# Antibody swaps against a nuclear transport factor 2 family protein

Target, a nuclear transport factor 2 family protein from Roseobacteraceae: MDKKSIILDFLNAALGDPGDFDLGRYFTEEATFCGPVTGGQIIPMMEWVEFKLVVQGLVGPSSFEVMNAIEQDDWISMRIRISAKCLSTAEMIVAYDCLMARFEGDRIAEYIGHMDYFTFFQDLGLIPPGSLHACLSGQRMVWE

Starting antibody Fv and first baseline, numbered sequentially along each chain: VH: EVTLKESGPALVKPTQTLTLTCTFSGFSLLAYFLGVGWIRQPPGKALEWLANIYHEDIKFYNPSLKNRLTISKDTSKNQVVLTMTNMDPVDTATYYCARVIAQLLNVWGQGTMVTVSS VL: DIQMTQSPSSLSASVGDRVTITCLASEDLEVQLAWYQQKPGKAPKLLIYAAFRLYSGVPSRFSGSGSGTDYTLTISSLQPEDFATYYCQQALTFSITFGGGTKVEIK

The predicted pose of the binder on its target:
Amino acid sequence: MDKKSIILDFLNAALGDPGDFDLGRYFTEEATFCGPVTGGQIIPMMEWVEFKLVVQGLVGPSSFEVMNAIEQDDWISMRIRISAKCLSTAEMIVAYDCLMARFEGDRIAEYIGHMDYFTFFQDLGLIPPGSLHACLSGQRMVWE
Amino acid sequence: EVTLKESGPALVKPTQTLTLTCTFSGFSLLAYFLGVGWIRQPPGKALEWLANIYHEDIKFYNPSLKNRLTISKDTSKNQVVLTMTNMDPVDTATYYCARVIAQLLNVWGQGTMVTVSS
Amino acid sequence: DIQMTQSPSSLSASVGDRVTITCLASEDLEVQLAWYQQKPGKAPKLLIYAAFRLYSGVPSRFSGSGSGTDYTLTISSLQPEDFATYYCQQALTFSITFGGGTKVEIK
Repeated sequence: MDKKSIILDFLNAALGDPGDFDLGRYFTEEATFCGPVTGGQIIPMMEWVEFKLVVQGLVGPSSFEVMNAIEQDDWISMRIRISAKCLSTAEMIVAYDCLMARFEGDRIAEYIGHMDYFTFFQDLGLIPPGSLHACLSGQRMVWE
Repeated sequence: EVTLKESGPALVKPTQTLTLTCTFSGFSLLAYFLGVGWIRQPPGKALEWLANIYHEDIKFYNPSLKNRLTISKDTSKNQVVLTMTNMDPVDTATYYCARVIAQLLNVWGQGTMVTVSS
Repeated sequence: DIQMTQSPSSLSASVGDRVTITCLASEDLEVQLAWYQQKPGKAPKLLIYAAFRLYSGVPSRFSGSGSGTDYTLTISSLQPEDFATYYCQQALTFSITFGGGTKVEIK
């Protein structure tokens, strides 16, 4: 199975159906995760499994479409389109993730996920419309 | 395996300050989505949330108790410490620490009973 | 703070019964509602999050439903190990609040 297919199988197993998935099928024992939700920290991939509880509390099962894929040596980079239903509104939302993964054989050793959480939360209605425009003009957003 | 364990005194006199330590293993407070919280339960009564601490010292307290509570962490020791001032017999309870994901308390310690009496 | 009103405060049931527990919130929770099970002398365990999602390892006889301010926990066929106290918790805001609990006892 090529690198792209392995990553898609993982994403569908983890986020497309909330059934059991085997982390060791897709990842090496010492595999790591890094992304915006880790604040730039590298964490064990097992801790990402705990984070998916957050996503599953906000959206239904996700579907994935590969927009771009670039592969060199043991690395693949992919931009993916994510579609899911907002649990509170029943409206479909779309988000994009840019990921990089380094493979050791047929398993992922390093996973870097850089999802656009700003747009994701805005489309879920958790961040007000126009927030990006306000921030680009330097407007400070505050809690009321 | 994720585990948490509470430690501290079983008996505290009224007006004294309670200090409880939560020692955890199987995770680290390095990711923004992870925290540790404290919850208490008086004998035969409902659960009452006390405080949460997240990565980068983001902290939240029960508003009714905020003037009596301080939560802190030592990430190098995998410990979270709760301090509660001016203890009263009504504060007699089992005190739990728990791992927090968003506002979900998905793994709990066994709890420690704290009795406040003269 | 969001107030959580749980009912009934206790109930008696037999093995095999269908049990329903209700949780009312003072505000719309946008399905951010959790359920916990607590057996005597033990710490609570997470059962359900996001109103209807089963936490890992939870038997399928447990289910959650509801939206807005009204939420329900259902046990479809009560088992001996299900005699416990159940708590709802709003998980929407950082100021966590619990319901008063529902004690499920053997009839």

All structures and binding outcomes here are computer predictions, not measurements.

## Mutant 1

Problem: What follows from swapping heavy-chain Ala31 to Phe and Tyr32 to Leu, plus light-chain Arg53 to His?

Solution: Computed binding goes down, so the baseline stays. Phe31 reaches more target surface, including Trp48, but Leu32 loses target Gly39, and the shorter His53 loses arginine's hydrogen bond to the target's Val59 backbone. These losses may outweigh the added packing.

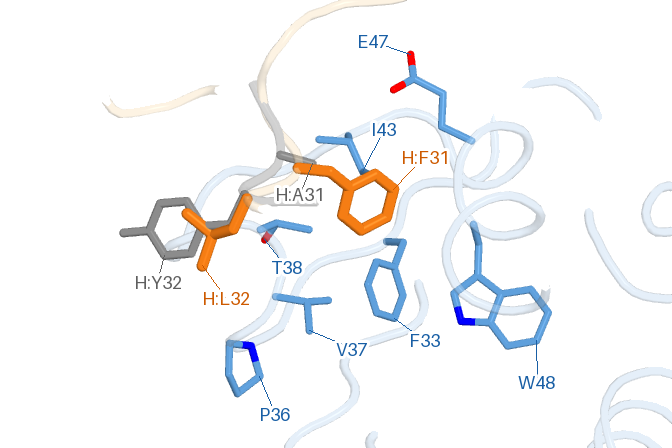
Heavy-chain Ala31 to Phe and Tyr32 to Leu near target Val37 and Trp48, with old side chains gray, new ones orange and target residues blue. These views use one predicted model apiece and draw its polar contacts as dashes; the text goes by what most predictions agree on, which may be fewer bonds.

## Mutant 2

Problem: How do heavy-chain Leu30 to Ser, Tyr32 to Phe and Ile101 to Lys fare with light-chain Arg53 to Tyr?

Solution: The mutant badly underperforms in silico and is dropped. It cannot be placed reliably on the target, so contacts offer no explanation.

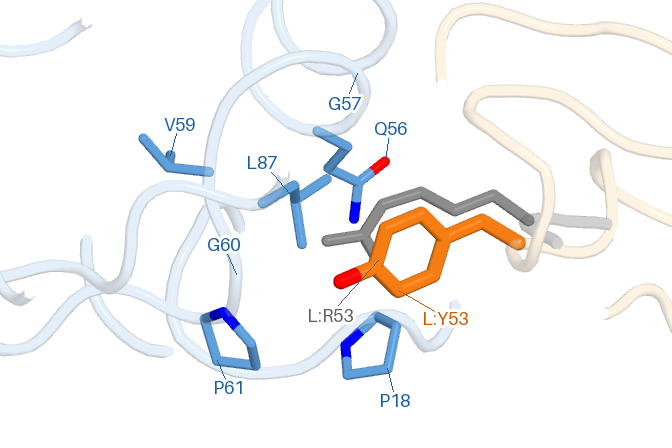
Light-chain Arg53 to Tyr near target Gln56 and Val59.

## Mutant 3

Problem: What do heavy-chain Phe27 to Leu and Ser28 to Thr do?

Solution: The modelled interface improves, making this the baseline. Thr28 keeps serine's backbone hydrogen bond to target Glu47 and adds side-chain bonding and packing, plausibly because threonine offers both a hydroxyl and a methyl. Position 27 only grazes Glu47 either way, though neither swap is tested alone.

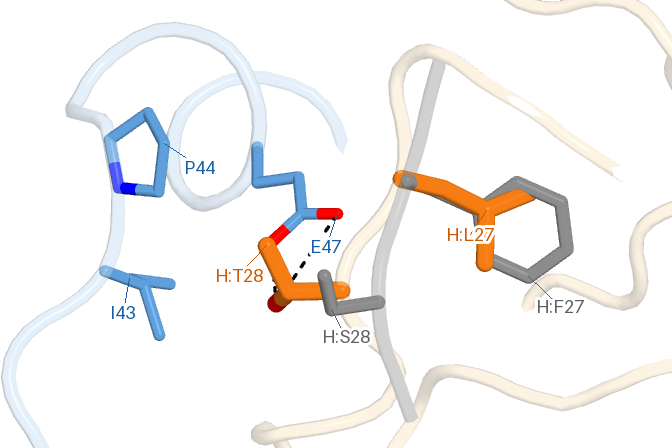
Heavy-chain Phe27 to Leu and Ser28 to Thr near target Pro44 and Glu47.

## Mutant 4

Problem: What about heavy-chain Leu27 to Asp, Ala31 to Asp and Tyr32 to Ala, with light-chain Ser56 to Lys?

Solution: Computed binding falls sharply, and the baseline stands. Positions 31 and 32 leave the target's Val37–Gly39 loop for its Gln41, and heavy-chain Thr28 loses target Glu47. The new carboxylates may repel that glutamate.

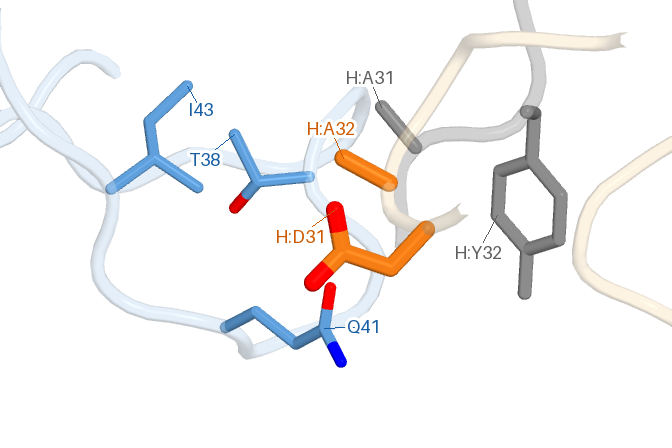
Heavy-chain Ala31 to Asp and Tyr32 to Ala near target Thr38 and Gln41, with the old binder overlaid on the new pose.

## Mutant 5

Problem: How does heavy-chain Leu27 to Phe combine with light-chain Glu30 to Asp, Gln32 to Lys and Phe94 to Tyr?

Solution: This is expected to be a weaker binder and is discarded. Asp30 still meets target Ser88, but Lys32 loses glutamine's hydrogen bond to the target's Gly57 backbone. Heavy-chain Thr28 also releases target Glu47, and either loss could matter.

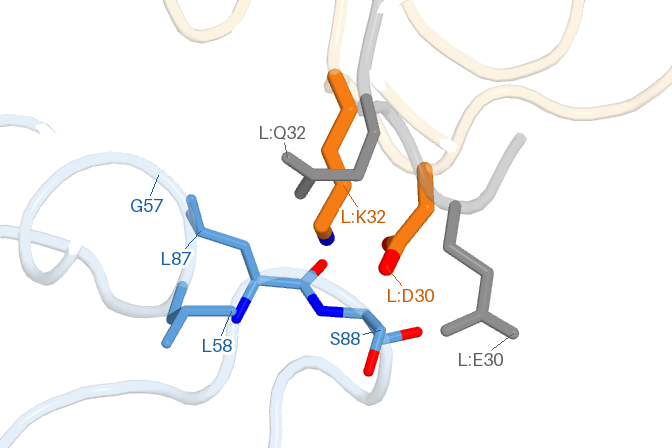
Light-chain Glu30 to Asp and Gln32 to Lys near target Gly57 and Ser88.

## Mutant 6

Problem: What happens with heavy-chain Phe33 to Leu and Leu104 to Phe?

Solution: The modelled interface deteriorates greatly, and neither swap is kept. Phe33 rested against target Val37 and Phe51, whereas Leu33 merely brushes target Val54, suggesting that this hydrophobic patch needs a ring's reach. Position 104 also loses target Leu53.

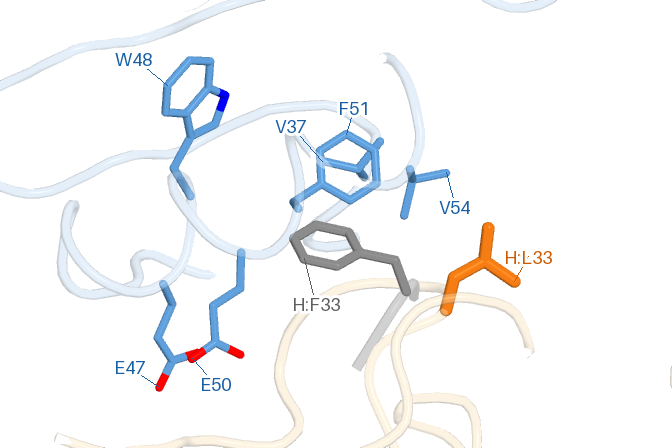
Heavy-chain Phe33 to Leu near target Val37, Phe51 and Val54.

## Mutant 7

Problem: What comes of heavy-chain Thr28 to Ser with light-chain Tyr49 to Trp?

Solution: Computed binding is about level, so the baseline remains. Ser28 loses packing but keeps its hydrogen bonds to target Glu47, suggesting that the methyl is dispensable. Trp49 trades a hydrogen bond to target Gln56 for broader contact there and at neighbouring Gly57.

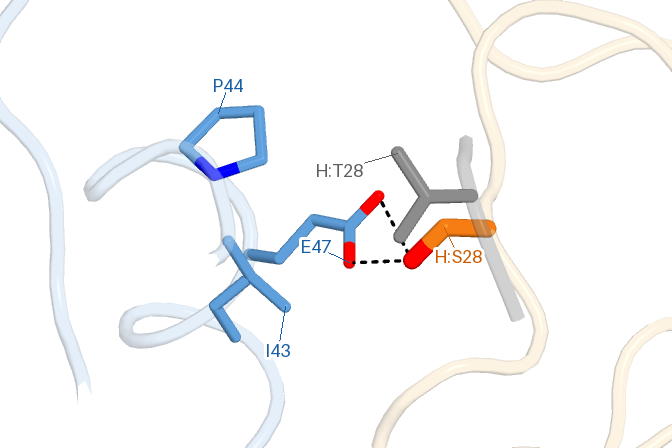
Heavy-chain Thr28 to Ser near target Pro44 and Glu47.

## Mutant 8

Problem: How do heavy-chain Leu27 to Phe, Leu30 to Ile and Asn106 to Gly perform with light-chain Arg53 to Leu?

Solution: They underperform in silico and are dropped. Ile30 preserves leucine's contacts, but nonpolar Leu53 cannot reproduce arginine's hydrogen bonds to the target's Gln56 and Val59 backbone. That may contribute, as may heavy-chain Thr28's reduced contact with target Glu47.

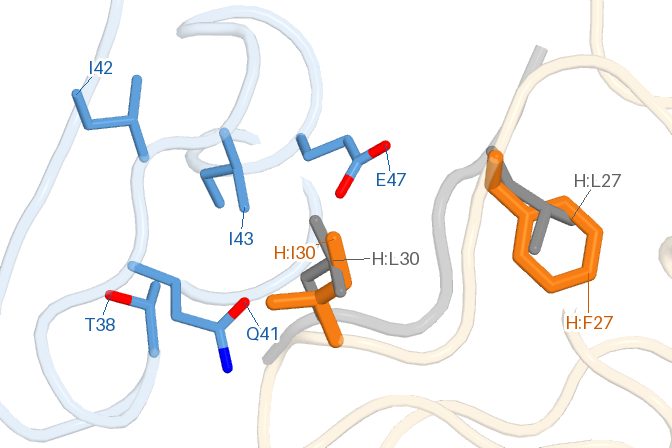
Heavy-chain Leu27 to Phe and Leu30 to Ile near target Gln41, Ile43 and Glu47.

## Mutant 9

Problem: What results from heavy-chain Leu30 to Phe, Leu34 to Phe, Ala102 to Leu and Asn106 to Tyr?

Solution: Computed binding declines, leaving the baseline unchanged. Tyr106 gains a hydrogen bond to target Glu50, but Phe30 loses target Ile43, and heavy-chain Tyr32 loses its backbone bond with target Val37. The added bulk perhaps displaces the antibody loop.

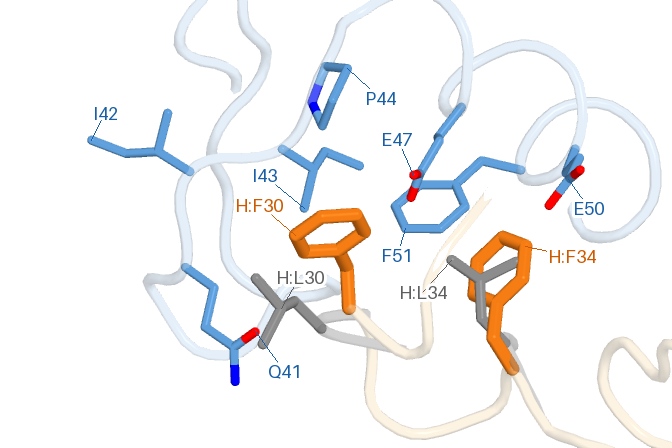
Heavy-chain Leu30 to Phe and Leu34 to Phe near target Gln41, Ile43 and Glu50.

## Mutant 10

Problem: What about heavy-chain Phe33 to Trp, Arg99 to Lys and Leu104 to Trp, plus light-chain Ser56 to Asn?

Solution: The mutant roughly ties in silico and is not adopted. Trp33 spreads onto target Thr38, Ile43 and Val54, Lys99 preserves the salt bridge to target Glu50, and Trp104 loses target Leu53. Gains and losses may cancel.

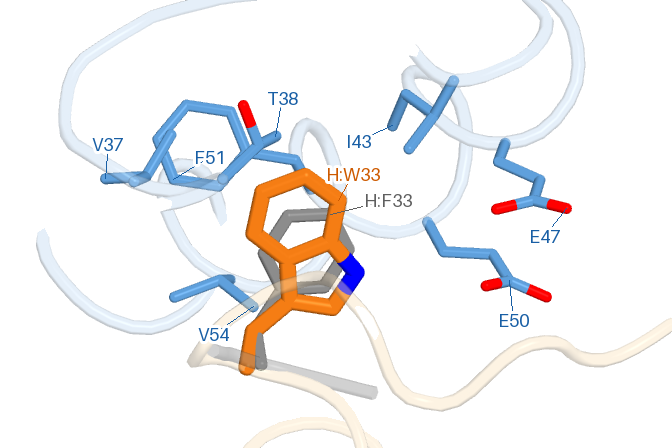
Heavy-chain Phe33 to Trp near target Val37, Ile43 and Phe51.

## Mutant 11

Problem: How does heavy-chain Leu27 to Lys fare with light-chain Arg53 to Thr and Ser56 to Lys?

Solution: A much weaker binder is expected, and the baseline holds. Thr53 seems too short for arginine's bonds to the target backbone. Heavy-chain Thr28 also loses contacts with target Glu47, as in each earlier mutant replacing Leu27.

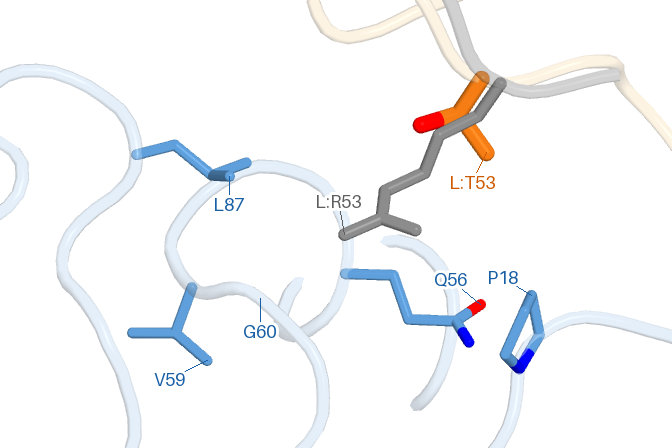
Light-chain Arg53 to Thr near target Gln56 and Val59.

## Mutant 12

Problem: What follows heavy-chain Thr28 to Ser, Val100 to Gly and Gln103 to Pro, with light-chain Thr93 to Ile?

Solution: Computed binding drops steeply, and the swaps are discarded. No dependable structure of the complex emerges. Positions 100 and 103 had no stable target contact, so glycine and proline might act by disturbing loop shape.

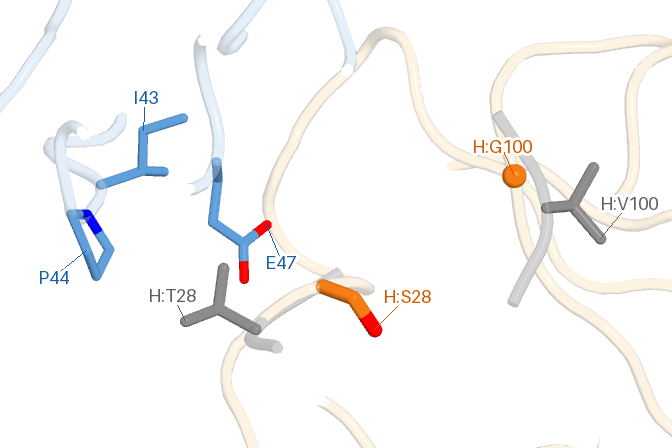
Heavy-chain Thr28 to Ser and Val100 to Gly, shown with target Pro44 and Glu47.

## Mutant 13

Problem: What do heavy-chain Ala31 to Phe, Phe33 to Tyr and Leu34 to Val do?

Solution: The modelled interface deteriorates, so the baseline stays. Both new rings touch more target residues, while the shorter Val34 loses target Glu47. The contacts leave the cause unclear.

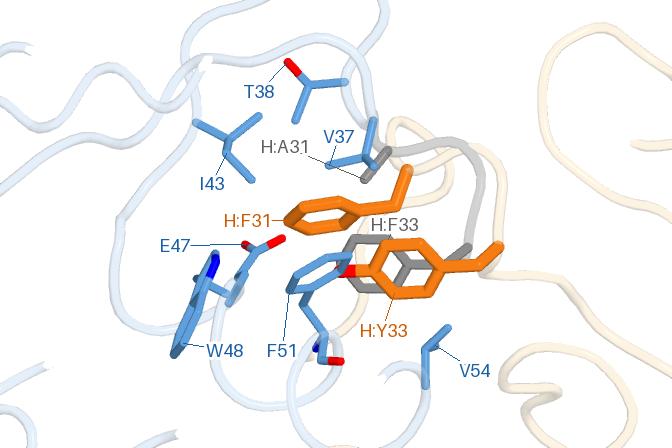
Heavy-chain Ala31 to Phe and Phe33 to Tyr near target Val37, Trp48 and Phe51.

## Mutant 14

Problem: What happens with heavy-chain Leu30 to Lys, Ile101 to Val and Gln103 to Leu?

Solution: The mutant outperforms in silico and becomes the baseline. Lys30 retains contact with target Gln41 and Ile43, presumably through its hydrocarbon stem, and Leu103 makes no lasting contact. Val101 adds target Leu53, while heavy-chain Phe33 and Leu34 gain target Glu50, suggesting a closer overall fit.

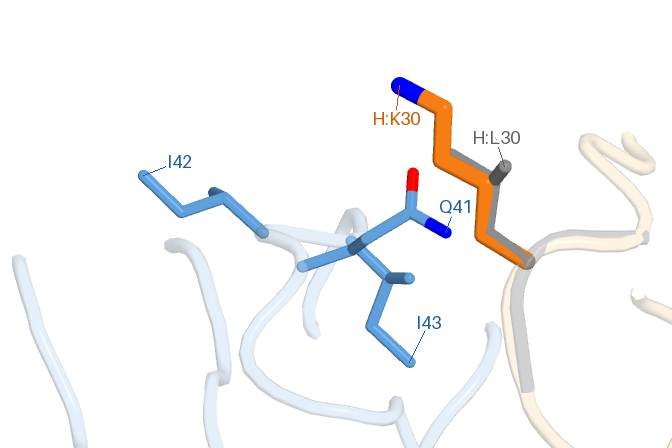
Heavy-chain Leu30 to Lys near target Gln41 and Ile43.

## Mutant 15

Problem: How do heavy-chain Tyr32 to Asp and Leu104 to Ile perform?

Solution: Computed binding goes down, and neither is kept. Asp32 retains the backbone bond with target Val37 but loses target Gly39, hinting that the ring matters too. Ile104 gives up a marginal contact with target Leu53.

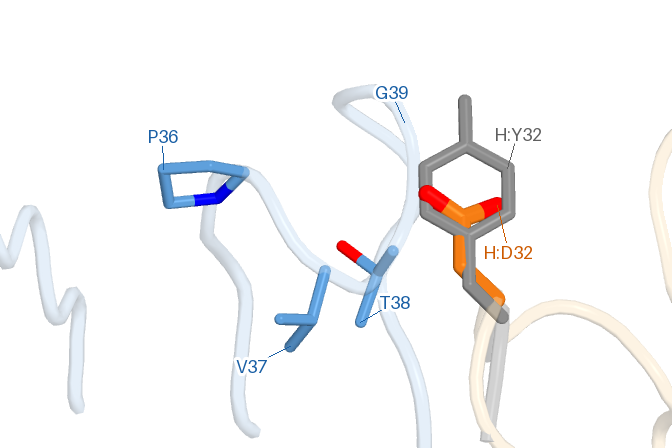
Heavy-chain Tyr32 to Asp near target Val37 and Gly39.

## Mutant 16

Problem: What comes of heavy-chain Ala31 to His and Phe33 to Trp, plus light-chain Tyr49 to His?

Solution: The mutant underperforms heavily in silico and is dropped. His31 hydrogen-bonds to target Glu47, but heavy-chain Thr28 loses its backbone bond and packing there. Since His49 keeps tyrosine's contacts and Trp33 was tolerated in mutant 10, crowding at position 31 is a plausible cause.

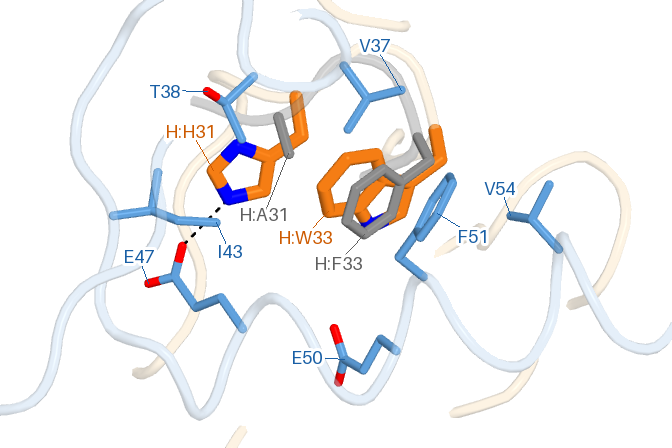
Heavy-chain Ala31 to His and Phe33 to Trp near target Ile43, Glu47 and Phe51.

## Mutant 17

Problem: What about heavy-chain Val36 to Ile and His55 to Ala, with light-chain Glu30 to Asp and Val31 to His?

Solution: This is expected to be a stronger binder and becomes the baseline. Asp30 adds a hydrogen bond to target Ser88, perhaps offsetting Ala55's lost bond to target Gln41 and His31's reduced contact with target Leu87. Asp30 made no such bond in mutant 5, so context probably matters.

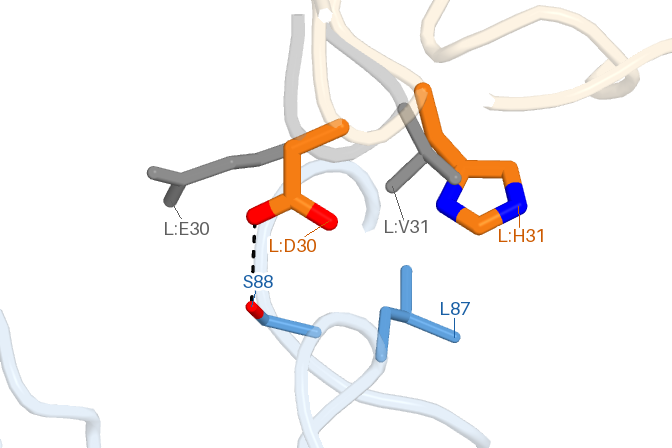
Light-chain Glu30 to Asp and Val31 to His near target Leu87 and Ser88.

## What this target wants

The best design combines the swaps of mutants 3, 14 and 17 and far outperforms the start in silico: VH: EVTLKESGPALVKPTQTLTLTCTFSGLTLKAYFLGIGWIRQPPGKALEWLANIYAEDIKFYNPSLKNRLTISKDTSKNQVVLTMTNMDPVDTATYYCARVVALLLNVWGQGTMVTVSS VL: DIQMTQSPSSLSASVGDRVTITCLASEDLDHQLAWYQQKPGKAPKLLIYAAFRLYSGVPSRFSGSGSGTDYTLTISSLQPEDFATYYCQQALTFSITFGGGTKVEIK

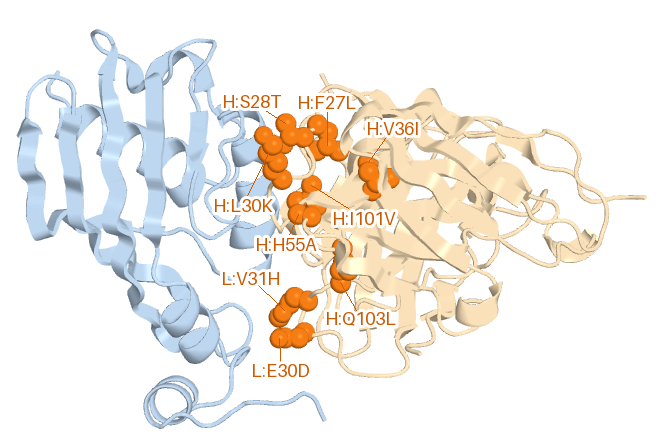
The final complex, with the target pale blue, the binder pale orange and side chains that differ from the start as orange spheres.

In the heavy chain, the predictions favor a small hydroxyl side chain at 28 for target Glu47, possibly supported by Leu27. They favor Tyr32 along the target's Val37–Gly39 loop, an aromatic ring at 33 against target Val37 and Phe51, and a positive charge at 99 for target Glu50. A long side chain at 30 and a compact hydrophobe at 101 add packing.

In the light chain, they favor Gln32 and Arg53 as hydrogen-bond donors to the target's Gln56–Val59 backbone, a ring at 49 against target Leu53, and Asp30 beside target Ser88.

They disfavor enlarging heavy-chain Ala31, placing acids at heavy-chain 27, 31 or 32, and replacing light-chain Arg53. Because every mutant combines swaps, these preferences for individual positions remain inferences.